The starting design is a 91-residue minibinder that lays a four-stranded sheet against the strands and loops of a bacterial DUF2188 domain-containing protein. All structures and outcomes described here are computed rather than measured, and real binding may differ.

Target sequence: MVSDAVELFVLRNGDRWTVMSDGIVRGRFDYKIDAEEAAIRMAKGARAKGRPSGVMSPDGGSQMRQVWPN

Starting design: DLSKYGLTKKDLEKRVDYWEKNGATSWIKKDKNGNVIFFLYIKKSKKDKKKVLVYLIFGKDGELYGKKIEVDANITKEELIEKIIKAVEKQ

In silico complex, binder last:
């Protein structure tokens, strides 16, 4: 079994924004931009350790788009 | 049961049909207050072209829970729908 990229998801939950990866909550933030910045930092950290990574964030509708790498 | 997350089999069929035609799909289902209750993301593995990655996130009782499933790239859409249904029922 080969593990693929670390995908970090930025998702709204109530009044907060949650960063999730590998089924685990990694952080909760008051603002989407803060969650995205944290997710990007985590993705960059994963790449420094040799794992491909990316960040998905909602585009305002019912879909996600890759916000990093851009 | 899919209704626990406000889902129908037809919802899943539609998103899986989209994946089959386009190679990827993402879909966020929210409750009336904007809370994520279900998230589905399907993509082909970049490192292993024989695999497809399915990411699921469930919202329940103010918390989010996630699961990642790896399936064979040869999987039919009917088989994929069934695996997603089983994953939802286990949650």
């Amino acid at each position: 079994m080969v593990s693929d990229a670390v995908e970090l998801f930025v998702l709204r939950n109530g009044d907060r924004w949650t960063v999730m990866s590998d089924g685990i909550v990694r952080g909760r933030f008051d603002y989407k931009i803060d969650a995205e910045e944290a997710a990007i930092r985590m993705a960059k950290g994963a790449r420094a350790k040799g794992r491909p990574s990316g960040v998905m964030s909602p585009d305002g509708g019912s879909q996600m788009r890759q916000v990093w790498p851009n | 049961d899919l209704s626990k997350y406000g889902l129908t089999k037809k919802d899943l069929e539609k998103r899986v049909d989209y994946w089959e035609k386009n190679g990827a799909t993402s879909w966020i289902k929210k409750d009336k207050n904007g809370n994520v209750i279900f998230f589905l993301y399907i993509k082909k593995s970049k490192k292993d072209k024989k695999k497809v990655l399915v990411y699921l996130i469930f919202g329940k009782d103010g918390e989010l829970y996630g699961k990642k499933i790896e399936v064979d790239a040869n999987i039919t859409k009917e088989e994929l729908i069934e695996k997603i249904i089983k994953a939802v029922e286990k949650q």

At the center, binder residues Phe39, Tyr41, Tyr55, Ile57 and Leu64 cover a hydrophobic patch formed by target Phe9, Leu11, Met20, Met56 and Met64. Binder Ile28 and Val36 make backbone hydrogen bonds with target Ser62 and Arg12, respectively. Salt bridges join binder Lys43 to target Glu7 and binder Glu63 to target Arg28, and the binder loop carrying Ser45 and Lys47 lies near target Asp4 and Pro52.

In terms of binding the target, p.Glu63Ile presumably leaves the binder on par with the starting design. The salt bridge from this fourth-strand position to target Arg28 disappears, and the isoleucine only grazes target Asn13. The bridge therefore seems to contribute little, as is common for charge pairs exposed to water. The starting design is retained.

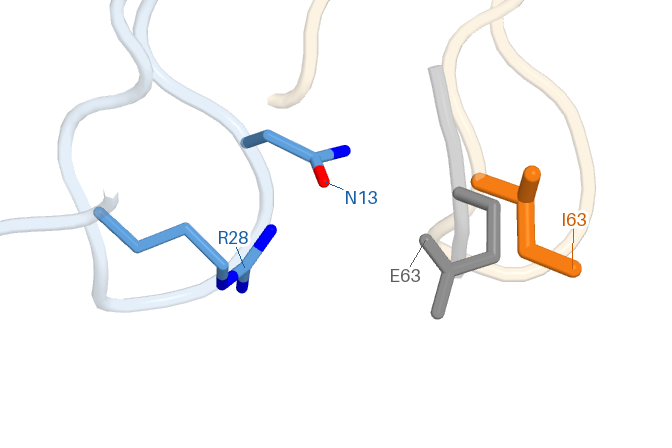
The p.Glu63Ile change near target Asn13 and Arg28, with the old side chain in gray, the new one in orange and target residues in blue. These views use one predicted model apiece and draw its polar contacts as dashes; a bond that most other predictions lack is treated as absent in the text.

Grafting p.Leu53Tyr, p.Tyr55Gln and p.Glu63Arg onto the starting design leaves its predicted grip about the same. In the binder's third strand, Tyr53 has less contact with target Asp4 than the leucine did, and Gln55 keeps target Phe9 but loses Glu7. Binder Arg63 gives up the bridge to target Arg28. A new salt bridge from binder Lys68 to target Asp22 may help offset these losses. None of the changes is kept.

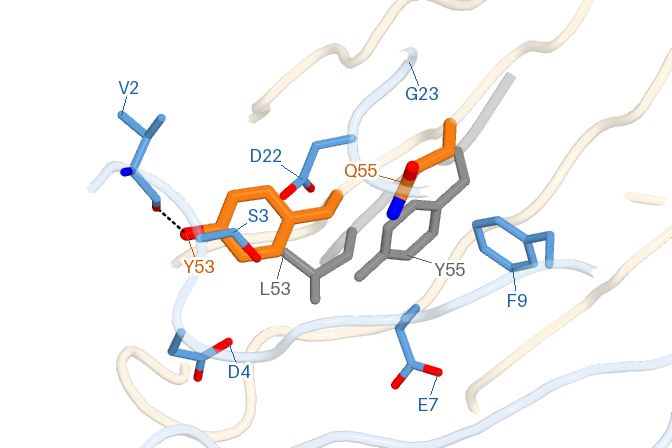
The p.Tyr55Gln and p.Leu53Tyr changes, with target Asp4, Glu7 and Phe9.

After p.Lys46Glu and p.Glu63Lys, the binder is predicted to bind more tightly. Binder Lys46, in the loop between the second and third strands, only brushed target Asp4, whereas Glu46 forms a salt bridge with target Arg47 and rests against Pro52. Its binder neighbor Lys47 now pairs with target Asp4 and hydrogen-bonds to the Gly50 backbone. Binder Lys63 makes little contact, so better charge matching in the loop is the likelier cause, although neither change is tested alone. This variant becomes the best design so far.

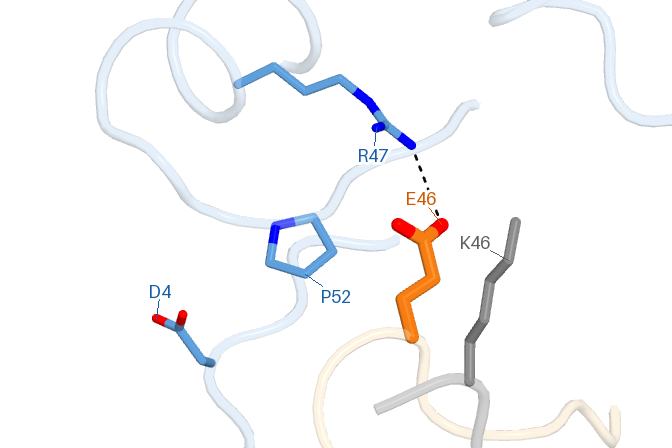
The p.Lys46Glu change, with target Asp4, Arg47 and Pro52.

According to the structural model, combining p.Lys43Glu, p.Lys47Ile and p.Gly62Lys greatly decreases binding. The variant cannot be placed reliably on the target, so only the old contacts offer clues. Binder Lys43 and Lys47 paired with target Glu7 and Asp4; glutamate would plausibly repel its partner, and isoleucine cannot form a salt bridge. Binder Gly62, whose backbone bonded to target Asn13, may also lack room for a side chain. All three changes are dropped.

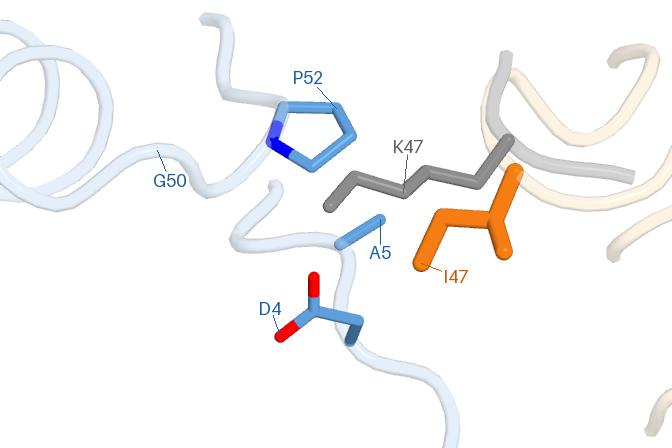
The p.Lys47Ile change, laid onto the earlier design's pose, with target Asp4, Gly50 and Pro52.

As a result of p.Ile28His and p.Glu70Asn, predicted affinity decreases. In the binder's first strand, His28 keeps the backbone pairing with target Ser62 and adds a hydrogen bond there, but loses the isoleucine's contact with target Gln63 and Met64. A polar ring may suit this partly hydrophobic site poorly. Binder Asn70 loses a faint contact with target Ser3, and the bridge from binder Glu46 to target Arg47 also opens. The variant is set aside.

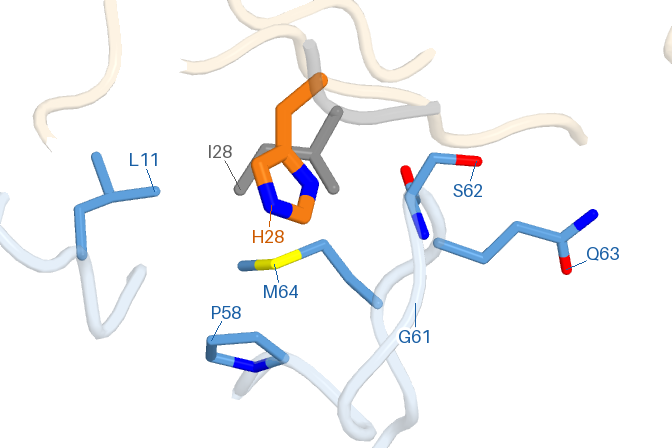
The p.Ile28His change, with target Ser62, Gln63 and Met64.

For target binding, p.Asn35Asp with p.Tyr41Arg presumably makes the binder comparable to the best design so far. In the binder loop preceding the second strand, Asp35 keeps the hydrogen bond to the target Gly14 backbone and adds a salt bridge to Arg12. Binder Arg41 lies against target Glu7, Phe9 and Met56, as the tyrosine did, and also pairs with Glu7. Binder Glu46, however, loses target Arg47 and Pro52, so gains and losses may cancel. Neither change is carried forward.

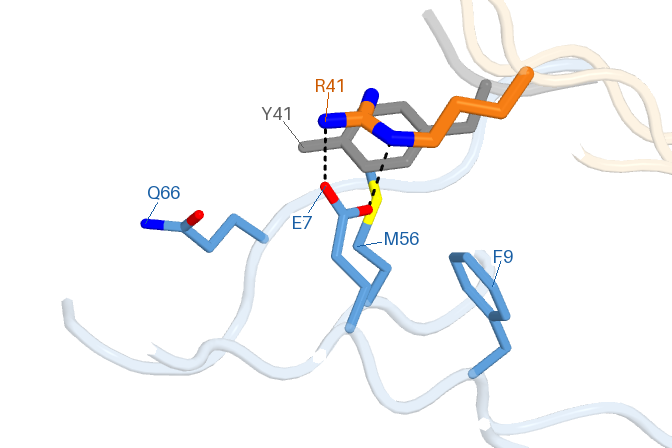
The p.Tyr41Arg change, with target Glu7, Phe9 and Met56.

Introducing p.Asn35Glu and p.Lys43Arg into the best design so far is expected to loosen its grip. Binder Glu35 gains a salt bridge to target Arg12, and binder Arg43 preserves the one to target Glu7, so the direct contacts do not explain the decline. Elsewhere, binder Val36 slips off target Leu11 and binder Lys30 loses a hydrogen bond to the target Gly61 backbone, perhaps because the longer side chains shift the fit. Both changes are discarded.

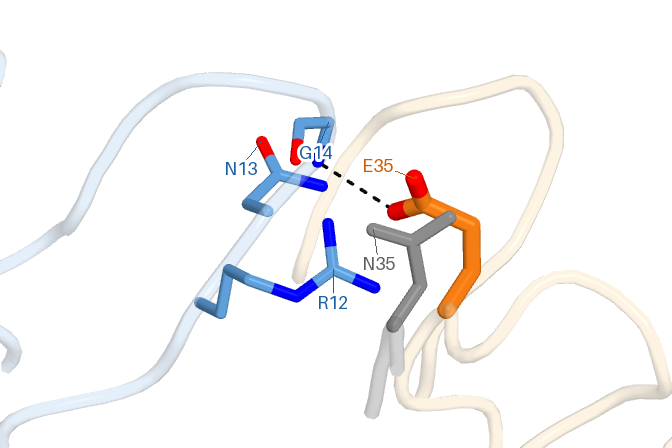
The p.Asn35Glu change, with target Arg12, Asn13 and Gly14.

After p.Ser45Asp, the binder likely binds far more tightly. In the best design so far, this loop serine has no lasting contact with the target, whereas the aspartate hydrogen-bonds to target Ser3. Binder Leu53 also settles against that residue, and binder Glu70 contacts target Val2 and bonds to the Ser3 backbone. The short acidic side chain appears to help seat the target's N-terminal segment, outweighing a lost bridge between binder Lys68 and target Asp22. The change is carried forward.

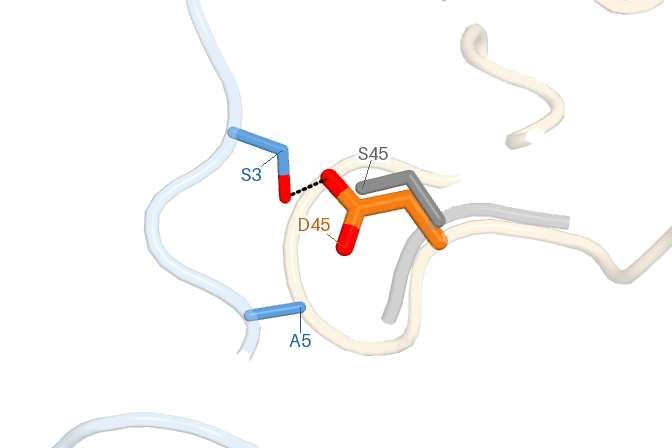
The p.Ser45Asp change, with target Ser3 and Ala5.

According to the model, p.Glu46Arg together with p.Glu70Gln decreases binding. Binder Arg46 reaches target Glu7, Ser53 and Gln66, but puts a positive charge beside target Arg47, formerly the glutamate's partner. Binder Gln70, in the fourth strand, still contacts target Val2 and the Ser3 backbone. Repulsion at binder position 46 is a plausible cause, despite the added contacts, though the changes are not separated. Neither is kept.

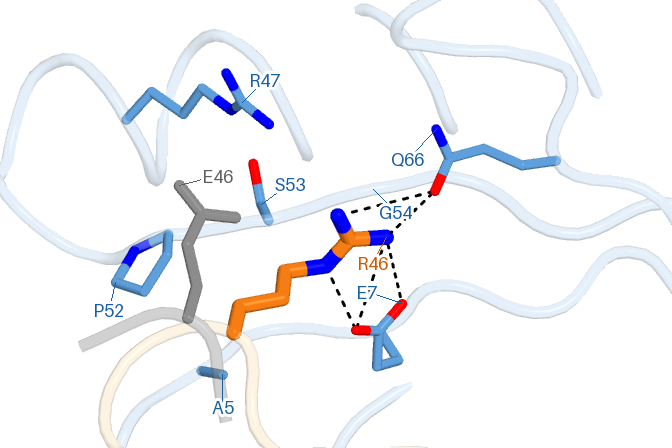
The p.Glu46Arg change, with target Glu7, Arg47, Pro52 and Gln66.

As a result of p.Glu46Met and p.Tyr55Phe, computed affinity falls sharply. Binder Met46 stays against target Pro52 but has no charge to offer Arg47. Binder Phe55 covers target Glu7 and Phe9 just as the tyrosine did, and binder Glu70 loses contact with target Val2. The missing salt bridge is the most visible difference, but removal of the tyrosine hydroxyl may also matter. The best design so far is unchanged.

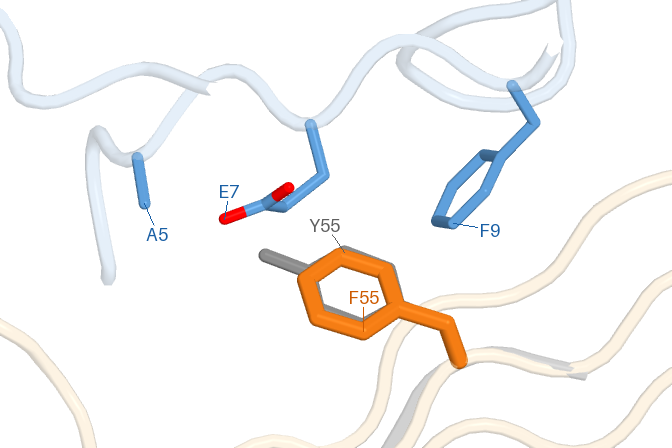
The p.Tyr55Phe change, with target Ala5, Glu7 and Phe9.

In terms of binding the target, p.Lys47Leu and p.Glu70Leu presumably make the binder far inferior to the best design so far. Binder Leu47 still touches target Pro52 but loses the salt bridge to Asp4 and the hydrogen bond to the Gly50 backbone. Binder Leu70 touches target Ser3 without bonding to its backbone, and loses Val2. This edge of the target seems to need polar partners that leucine cannot replace. The variant is not retained.

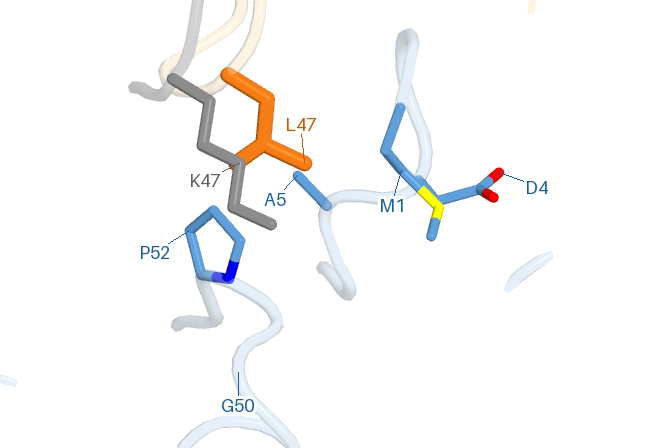
The p.Lys47Leu change, with target Asp4, Gly50 and Pro52.

Grafting p.Leu53Tyr alone onto the best design so far is predicted to loosen its grip greatly. The tyrosine contacts target Ser3 as the leucine did, but binder Glu70 loses both target Val2 and the bond to the Ser3 backbone. The same change was tolerated in combination before binder Asp45 was introduced, which suggests that the larger ring disturbs the newly seated N-terminal segment. Binder Leu53 stays.

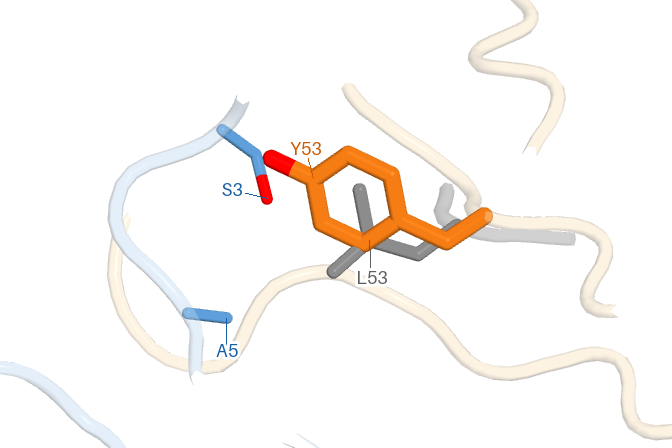
The p.Leu53Tyr change, with target Ser3 and Ala5.

After p.Glu46Met, p.Tyr65His and p.Glu70Gln, the binder likely binds far more loosely. Binder Met46 spreads over target Glu7, Pro52 and Ser53 but again forfeits the bridge to Arg47. Binder His65, in the fourth strand, only skims target Met20, like the tyrosine, and Gly23. Binder Gln70 keeps target Val2 but loses Ser3. A new backbone bond between binder Gly66 and target Gly23 apparently cannot make up for the lost polar contacts. The changes are dropped.

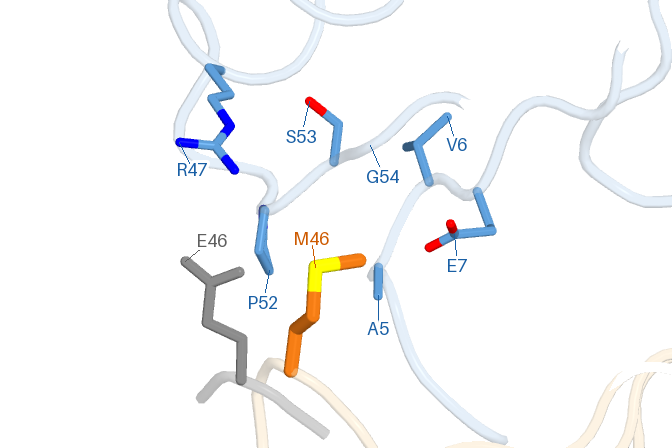
The p.Glu46Met change, with target Glu7, Arg47, Pro52 and Ser53.

According to the structural model, p.Ile28Leu with p.Phe39Ile increases binding. Binder Ile28 had come to touch only target Ser62; leucine keeps that backbone pairing and extends to target Pro58, Gln63 and Met64. In the binder's second strand, Ile39 retains target Phe9 and Met64 and adds Leu11. These aliphatic side chains may fit the hydrophobic patch more closely, and the gain comes even though binder Asp45 loses its bond to target Ser3. Both changes are carried forward.

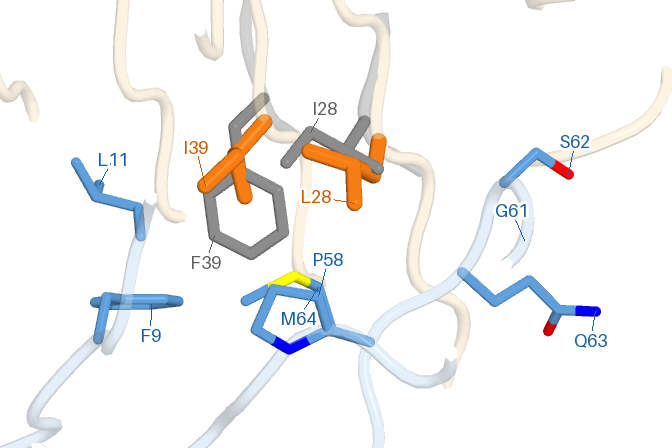
The p.Ile28Leu and p.Phe39Ile changes, with target Phe9, Leu11, Pro58, Ser62 and Met64.

As a result of p.Arg15Ser, p.Trp27Phe and p.Ile39Leu, predicted affinity increases. The changed residues' contacts do not explain why. Ser15, in the binder's helix, gives up a hydrogen bond to target Gln63; binder Phe27 grazes target Ser62 as tryptophan did; and binder Leu39 keeps target Phe9, Leu11 and Met64. A subtle repositioning may be responsible, since binder Lys30 gains bonds to the backbone of target Gly60 and Gly61. This variant is now the best design so far.

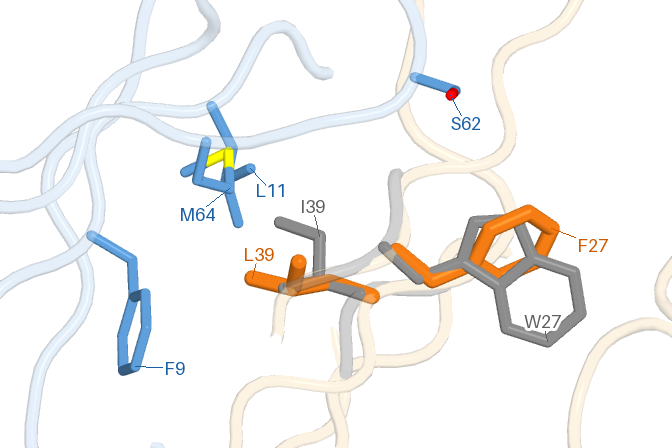
The p.Ile39Leu and p.Trp27Phe changes, with target Phe9, Leu11, Ser62 and Met64.

For target binding, p.Asn35Lys and p.Glu46Ile presumably leave the binder much weaker than the best design so far. Binder Asn35 lay against target Arg12 and Asn13 and hydrogen-bonded to Gly14 and Asp15. Lysine keeps only glancing contact, perhaps because it is too long and shares the charge of target Arg12. Binder Ile46 retains target Pro52 but loses the bridge to Arg47. Either loss could account for the decline, and neither change is kept.

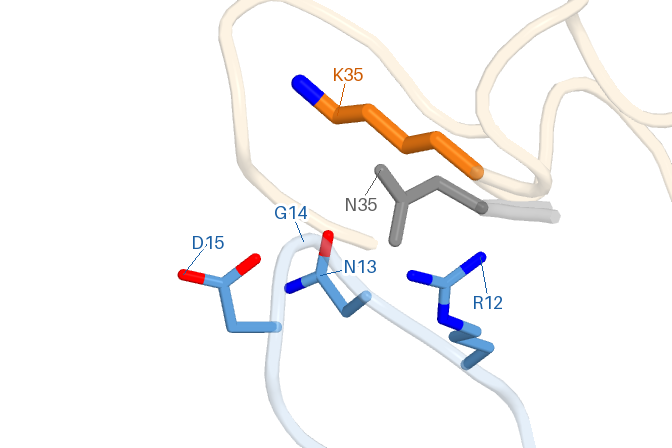
The p.Asn35Lys change, with target Arg12, Asn13, Gly14 and Asp15.

Adding p.Leu28Phe to the best design so far is expected to loosen its grip. The ring keeps target Pro58 and Ser62 and reaches Gln63 and Met64, which the leucine no longer touched. However, binder Lys30 loses its bond to the target Gly60 backbone, and the binder Asn33 backbone releases target Arg12. The added bulk may nudge the neighboring binder segment out of place, so binder Leu28 stays.

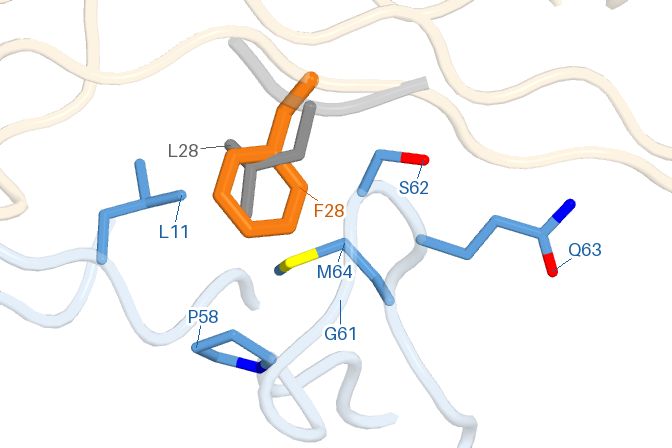
The p.Leu28Phe change, with target Pro58, Ser62, Gln63 and Met64.

The best design overall carries p.Arg15Ser, p.Trp27Phe, p.Ile28Leu, p.Phe39Leu, p.Ser45Asp, p.Lys46Glu and p.Glu63Lys. It is predicted to bind far better than the starting design, with a confidently modelled interface in which binder Asp45 again bonds to target Ser3.

Final design: DLSKYGLTKKDLEKSVDYWEKNGATSFLKKDKNGNVIFLLYIKKDEKDKKKVLVYLIFGKDGKLYGKKIEVDANITKEELIEKIIKAVEKQ

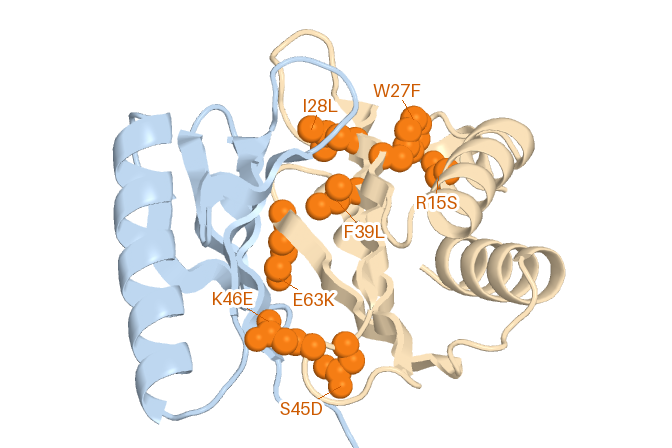
The final complex, with the target in pale blue, the binder in pale orange and side chains that differ from the start as orange spheres.

The predictions favor a binder that covers target Phe9, Leu11, Met20, Met56 and Met64 with hydrophobic side chains, here binder Leu39, Tyr41, Tyr55, Ile57 and Leu64. Backbone bonds from binder positions 28 and 36 flank this patch. At binder position 28, a medium aliphatic residue fares better than the rings tried. At binder position 35, a short polar residue, asparagine or possibly aspartate, suits the target loop from Arg12 to Asp15.

Around the target's N-terminus, the predictions favor matched charges and hydrogen bonds: binder Asp45 and Glu70 for target Ser3, binder Glu46 for target Arg47, and binder Lys43 and Lys47 for target Glu7 and Asp4. They argue against making binder positions 46, 47 or 70 hydrophobic, or reversing the charge at 43 or 46, although all of these were tested only in combination. They also disfavor a bulky ring at binder position 53 once Asp45 is present. The salt bridge to target Arg28 appears dispensable, and added contacts seem to help little when they displace neighboring ones.